Mutating a minibinder against the molecular chaperone Tir

The surface that the binder covered on the molecular chaperone Tir, from Spirochaetota, took in a leucine-rich helix, the loop leading into it, and the edge and face of a neighbouring β-sheet, where hydrophobic and charged side chains lay close together. All structures and outcomes here were computed rather than measured, and real binding may differ.

The target sequence, possibly one domain of the protein, was: MSGLSKVESYLMELDLSYQEASANTFFIDDDTRGLPGIAITIDEPVVFIRAKVMVLPKIVNKELLETLLKLNATDIMHGAYGIDGNDIVLVDTLEYDNMDKNEFEAALDSIGMALSKHYAVLGKYRDK

The 84-residue starting binder was: SAYIMTLDQLARVIQRLRERGANLLVLLQASIDPDPDDDRLVVRLTVIETVGGRRRLRPAAEPDEEIDDDDVDDLVDALVELLR

The binder's first helix lay against target Val60, Lys62 and Leu65, while the strand carrying binder Val26 paired with the sheet edge at target Ile83. Each trial was made from the working design, the best so far, and only improvements were carried forward.

The first trial, Leu10→Met, Leu25→Met and Leu28→Phe, was predicted to be harmful. Binder Met10 reached target Leu69, but Phe28 gave up the leucine's packing against target Leu68 and Leu69 and its backbone hydrogen bond to Tyr81. The ring may have fitted poorly between helix and sheet, though binder Met25 also traded target Gly82 for Val89 and could have shared the blame.

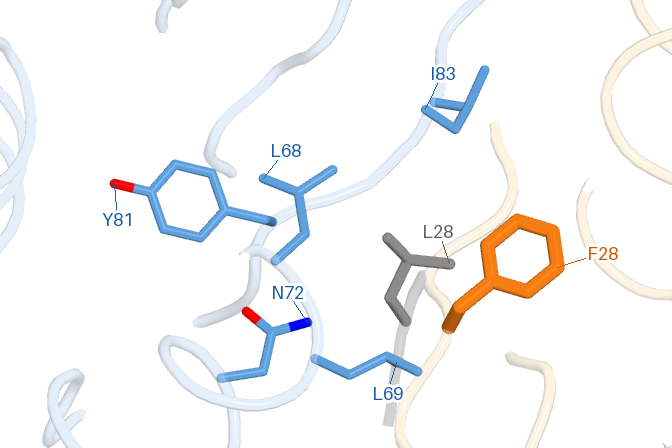
Binder Leu28→Phe, with the old side chain gray, the new one orange, and target Leu68, Leu69, Asn72, Tyr81 and Ile83 blue. These views use one predicted model apiece and draw its polar contacts as dashes; the text counts only contacts that most of the models share.

Leu24→Val, Gly52→Asp and Leu82→Met came next and left the modelled chance of binding about the same. Binder residue 24 only grazed target Ile83 to Gly85 with either side chain, and the other two positions had no lasting contact to lose.

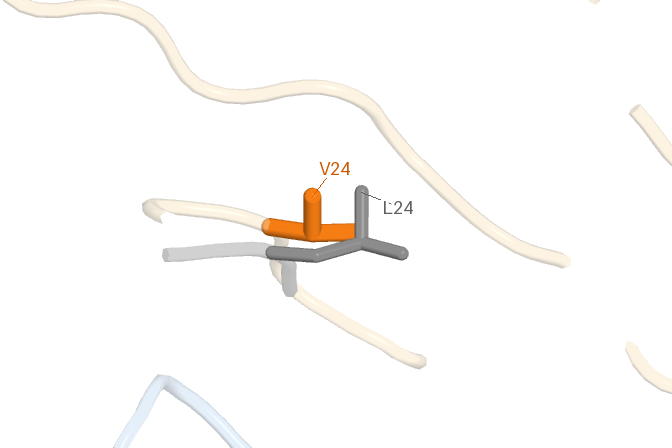
Binder Leu24→Val, with no target residue near enough to draw.

With Ile14→Val, Leu24→Phe and Leu25→Glu, the design was less likely to bind, by the model. The shorter binder Val14 touched target Val60 but no longer Leu65. Binder Glu25 formed a salt bridge with target Arg50, but left Val91 and sat near the like charge of Asp84. Lost hydrophobic packing plausibly outweighed the new ion pair.

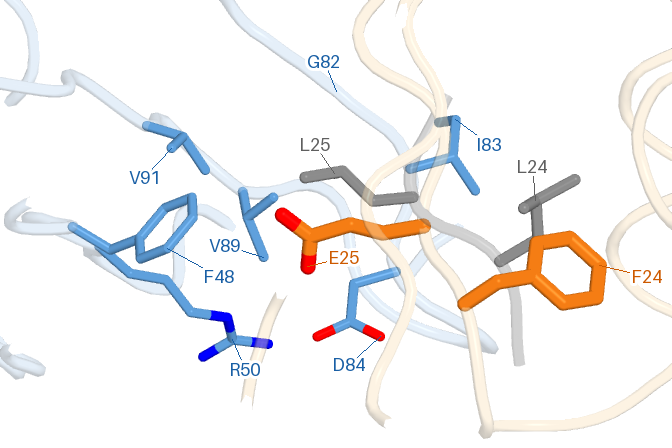
Binder Leu25→Glu and Leu24→Phe near target Phe48, Arg50, Asp84 and Val91.

Val26→Ile, alone in the fourth trial, was predicted to be harmless but no gain. The hydrogen bond to target Ile83 persisted, as one would expect of a bond between backbones, and valine stayed in the working design.

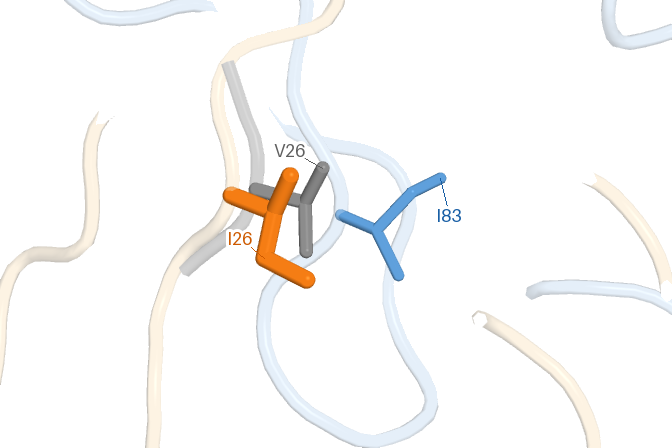
Binder Val26→Ile beside target Ile83.

Ala11→Asn made binding less likely in the model. The alanine had rested on target Val60, whereas the asparagine lay against Lys62 and Leu65, and binder Gln15 lost its hydrogen bond to the backbone of target Lys58. A larger, polar group probably disturbed the seating of the helix on this greasy patch.

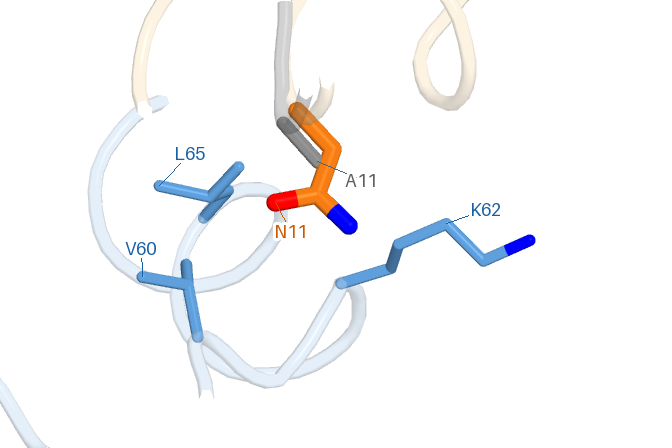
Binder Ala11→Asn among target Val60, Lys62 and Leu65.

The sixth trial combined Ser1→Gly, Asn23→Arg and Leu28→Ile and was predicted to be helpful, so all three entered the working design. Binder Arg23 made a salt bridge to target Asp84 where asparagine had made no stable contact, albeit near the positive Arg50. Binder Leu24 and Arg55 gained hydrogen bonds with target Gly85 and Asn24, respectively. Binder Ile28 held on to target Leu69 and Asn72 but shed the leucine's other contacts, and Gly1 stayed clear. The new polar links may explain the gain, though no mutation was isolated.

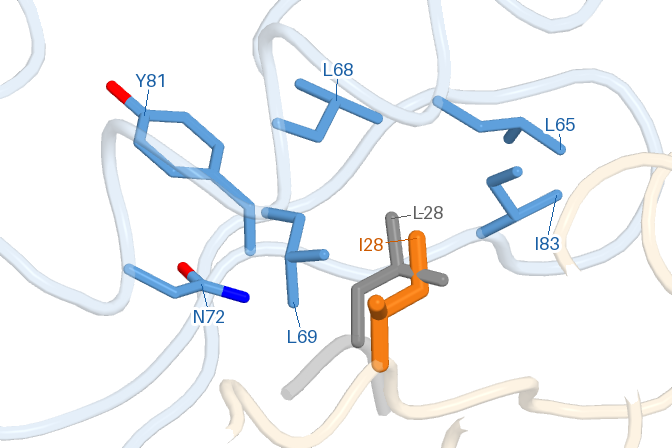
Binder Leu28→Ile with target Leu65, Leu68, Leu69, Asn72, Tyr81 and Ile83.

The model judged Arg55→Lys, Arg56→Asn and Leu57→Thr harmful. Binder Arg55 had engaged target Asn24 and Thr41, binder Arg56 had paired with the charge of target Asp43, and binder Leu57 had covered target Phe48 while hydrogen bonding to Asp43 through its backbone. All three replacements let go, even the still-positive lysine, which suggested that this strand was an anchor.

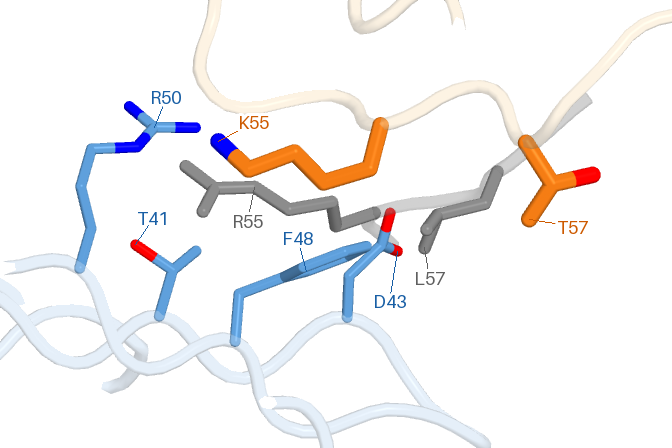
Binder Arg55→Lys and Leu57→Thr near target Thr41, Asp43, Phe48 and Arg50, with the old binder laid onto the new pose.

After Val26→Trp, Leu41→Met and Arg54→Phe, binding was about as likely as before, by the model. The binder shifted, its residue 26 lost the backbone pairing with target Ile83, and its residues 28 and 41 came off target Leu69. Binder Ile32 settled against target Glu66 and Leu69, perhaps compensating. The mutations were not kept.

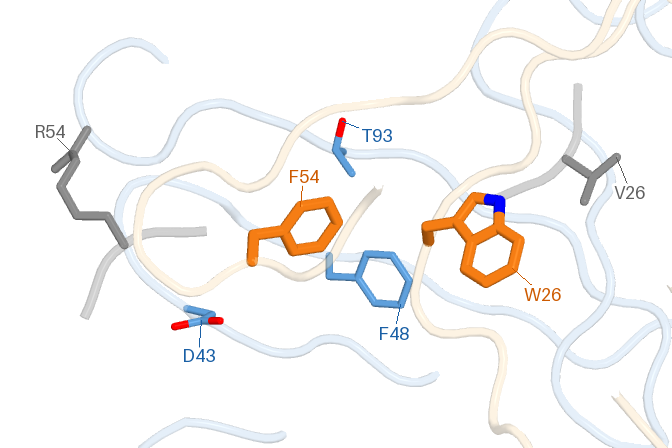
Binder Val26→Trp and Arg54→Phe near target Asp43, Phe48 and Thr93, with the old binder laid onto the new pose.

The ninth trial, Asp8→Gln, Val26→Ile and Ala30→Ile, lowered the predicted chance of binding. Binder Ile30 gained packing against target Leu69 and Ala73, but the neutral Gln8 lost the aspartate's salt bridge to target Lys62, and hydrogen bonds to target Val60 and Gly85 disappeared elsewhere. Since Val26→Ile had seemed harmless alone, suspicion fell on the lost charge or the bulk at position 30.

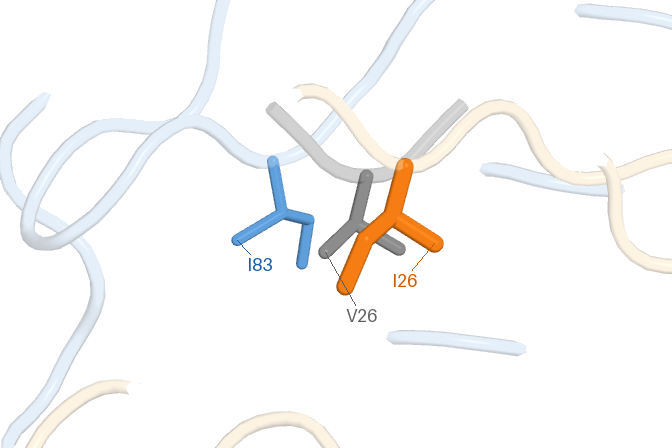
Binder Val26→Ile next to target Ile83.

Leu25→Ala on its own made the design far less likely to bind, by the model. In the working design this leucine lay against target Phe48, which the alanine did not reach. Despite a new backbone hydrogen bond to target Ile83, the binder moved and its first helix lost contacts with target Lys58, Val60 and Leu65. The leucine's hydrophobic bulk apparently helped set the whole pose.

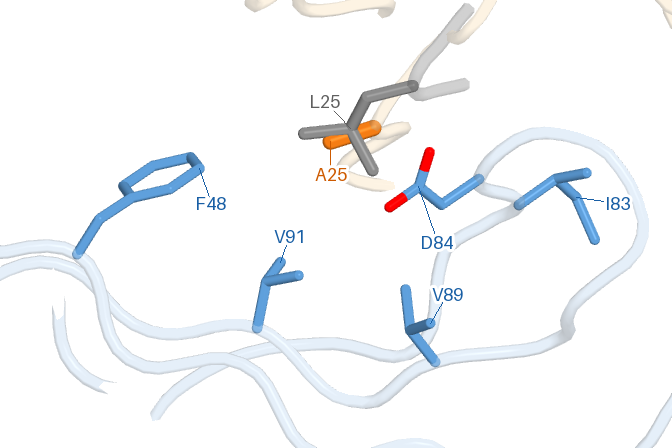
Binder Leu25→Ala with target Phe48, Ile83, Asp84, Val89 and Val91.

Leu24→Val, Val26→Ile and Ala30→Pro were together predicted to be helpful and were carried forward. Binder Pro30 nestled against target Leu69 and Ala73, which alanine had only brushed. The pairing with target Ile83 survived, although the bond to Gly85 and some contacts with Val60 and Thr41 went. Proline was a plausible but unproven source of the gain. Isoleucine had reached the same residues, so a compact ring that stiffens the loop may have mattered beyond contact alone.

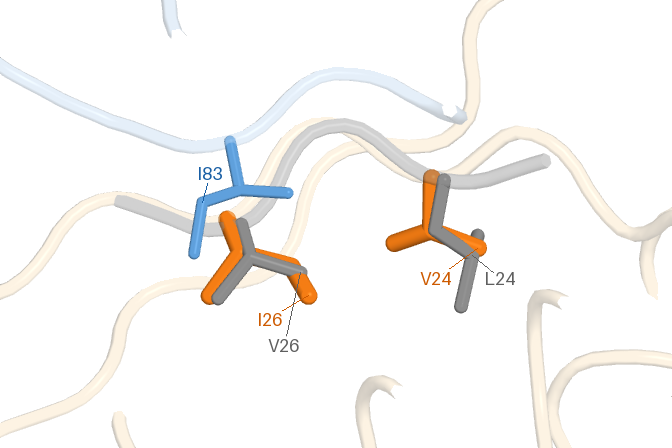
Binder Leu24→Val and Val26→Ile beside target Ile83.

In the twelfth trial, Gln29→Gly, Val42→Ala and Ile48→Pro were computed to be harmless, without earning a place in the working design. None of these binder residues had done more than skim the target. Elsewhere, packing gained at target Ile83 and Asp43 may have offset losses at Val91, Ala73 and Asn24.

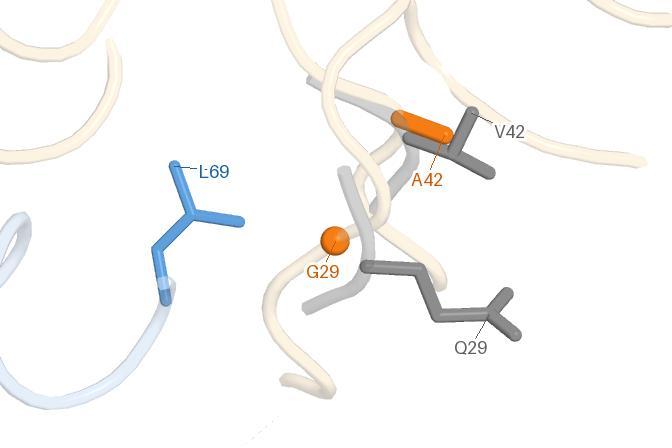
Binder Gln29→Gly and Val42→Ala with target Leu69.

Leu27→Gln, Gly53→Lys and Arg54→Gly gave a design that the model found less likely to bind. The polar binder Gln27 largely withdrew from target Val91, and Gly54 had no side chain to lay against target Asn24. Binder Arg56 also lost its salt bridge to target Asp43. Any of these losses could have contributed.

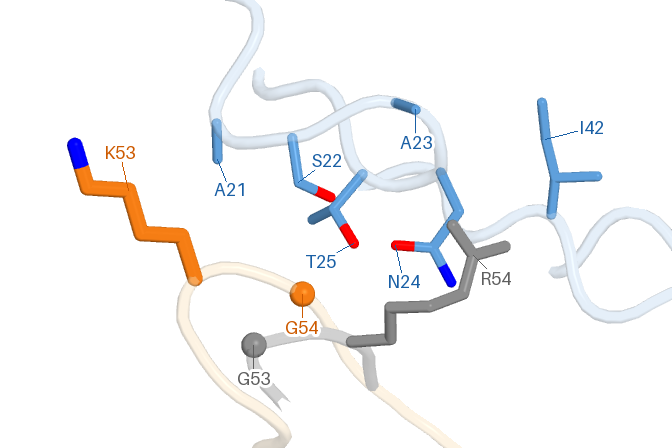
Binder Arg54→Gly and Gly53→Lys near target Ala21 to Thr25 and Ile42.

Arg23→Lys, Arg56→Tyr and Leu57→Ile were predicted to be very harmful. The salt bridges to target Asp84 and Asp43 both vanished: tyrosine carries no charge, and lysine lacks arginine's reach and broad hydrogen-bonding tip. Binder Ile57 still met target Phe48, but the strand's backbone hydrogen bonds to target Asp43 and Asn24 were gone. Loosening both acidic sites at once probably accounted for the size of the drop.

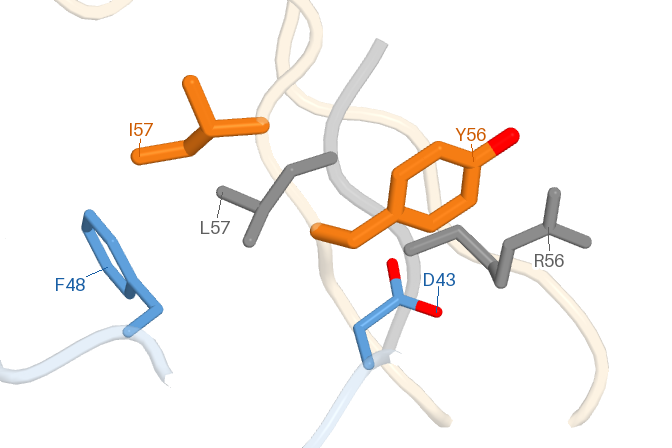
Binder Leu57→Ile and Arg56→Tyr beside target Asp43 and Phe48.

The fifteenth trial, Ala11→Leu, Ile14→Thr and Leu57→Glu, made modelled binding much less likely. Binder Ile14 had filled the space among target Val60, Leu65 and Ile83, and the smaller, polar threonine scarcely made contact. Binder Glu57 put a charge against target Phe48 and lost the backbone bond to Asp43. Binder Leu11 added packing on target Val60, Asn61 and Leu65, but seemingly could not make up for polar groups at two hydrophobic sites, and may itself have been too large.

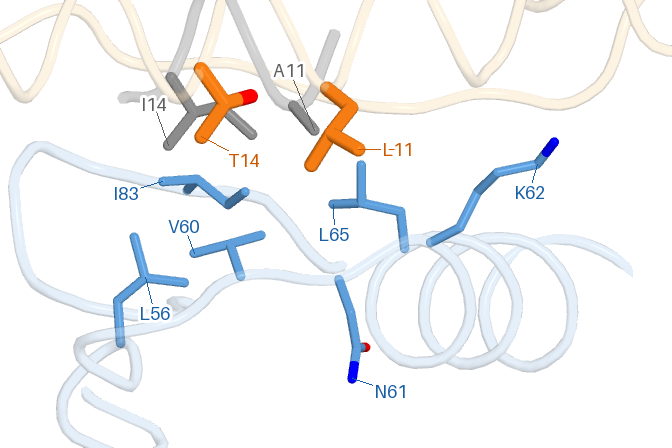
Binder Ala11→Leu and Ile14→Thr among target Leu56, Val60, Asn61, Leu65 and Ile83.

With Pro63→Glu, the design was more likely to bind, by the model, and the mutation was kept. Neither residue at this binder loop position made steady contact with the target, so the contacts did not explain the result.

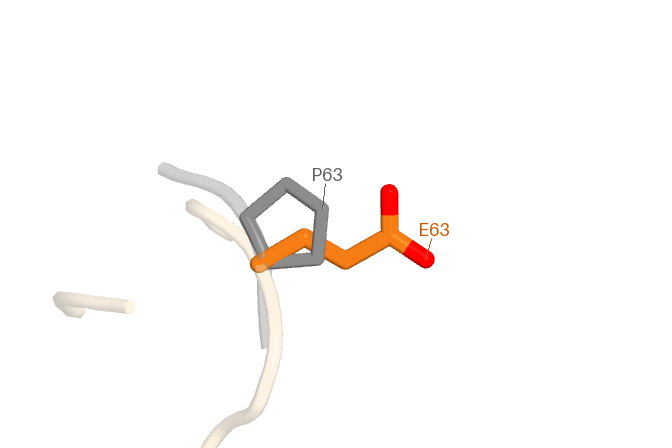
Binder Pro63→Glu, with no target residue near enough to draw.

Leu10→Ala, Gln29→Gly and Ser31→Pro were predicted to be harmful. Binder Ala10 barely reached target Leu65, against which the leucine had packed. Binder positions 29 and 31 remained peripheral, but nearby Ile26 lost its packing on target Ile83 and Ile28 its backbone bond to target Asn72. Gains elsewhere at target Lys58, Val60 and Leu65 apparently fell short.

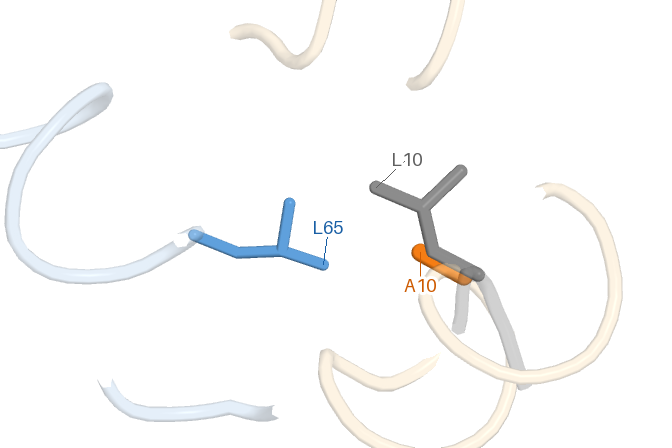
Binder Leu10→Ala beside target Leu65.

The best design was therefore that of the sixteenth trial, carrying Ser1→Gly, Asn23→Arg, Leu24→Val, Val26→Ile, Leu28→Ile, Ala30→Pro and Pro63→Glu. By the model it was far more likely to bind than the start, and its interface was predicted with confidence.

Its sequence was: GAYIMTLDQLARVIQRLRERGARVLILIQPSIDPDPDDDRLVVRLTVIETVGGRRRLRPAAEEDEEIDDDDVDDLVDALVELLR

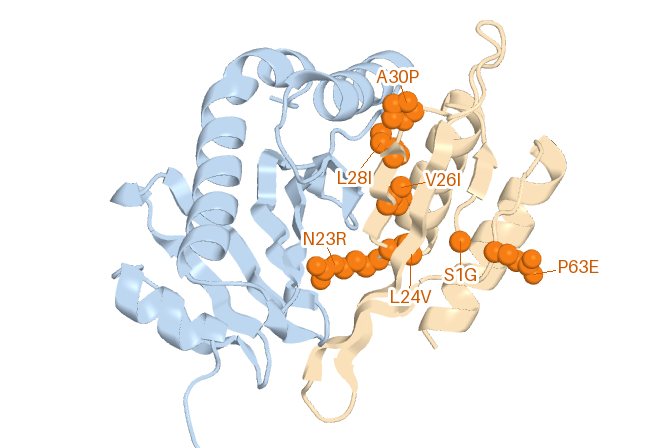
The whole final complex, with the target pale blue, the binder pale orange and side chains that differ from the start as orange spheres.

Against this target, the predictions favored a hydrophobic centre with charged anchors around it. On the helical side, that meant binder Leu10 and Ile14 over the patch around target Leu65, a small residue at binder position 11, and binder Ile28 and Pro30 against target Leu69. On the sheet, it meant leucines at binder positions 25 and 57 against target Phe48, and at 27 against target Val91. Binder position 26 paired with target Ile83 through its backbone as either valine or isoleucine. At the rim, the favored design had arginines at binder positions 23 and 56 for target Asp84 and Asp43, arginines at 54 and 55 by target Asn24, and an aspartate at 8 for target Lys62. The predictions argued most directly against shrinking binder Leu25 or putting asparagine at position 11. With the caution due to combined mutations, they also argued against small or polar replacements for the large hydrophobic side chains, and against giving up the salt-bridging arginines.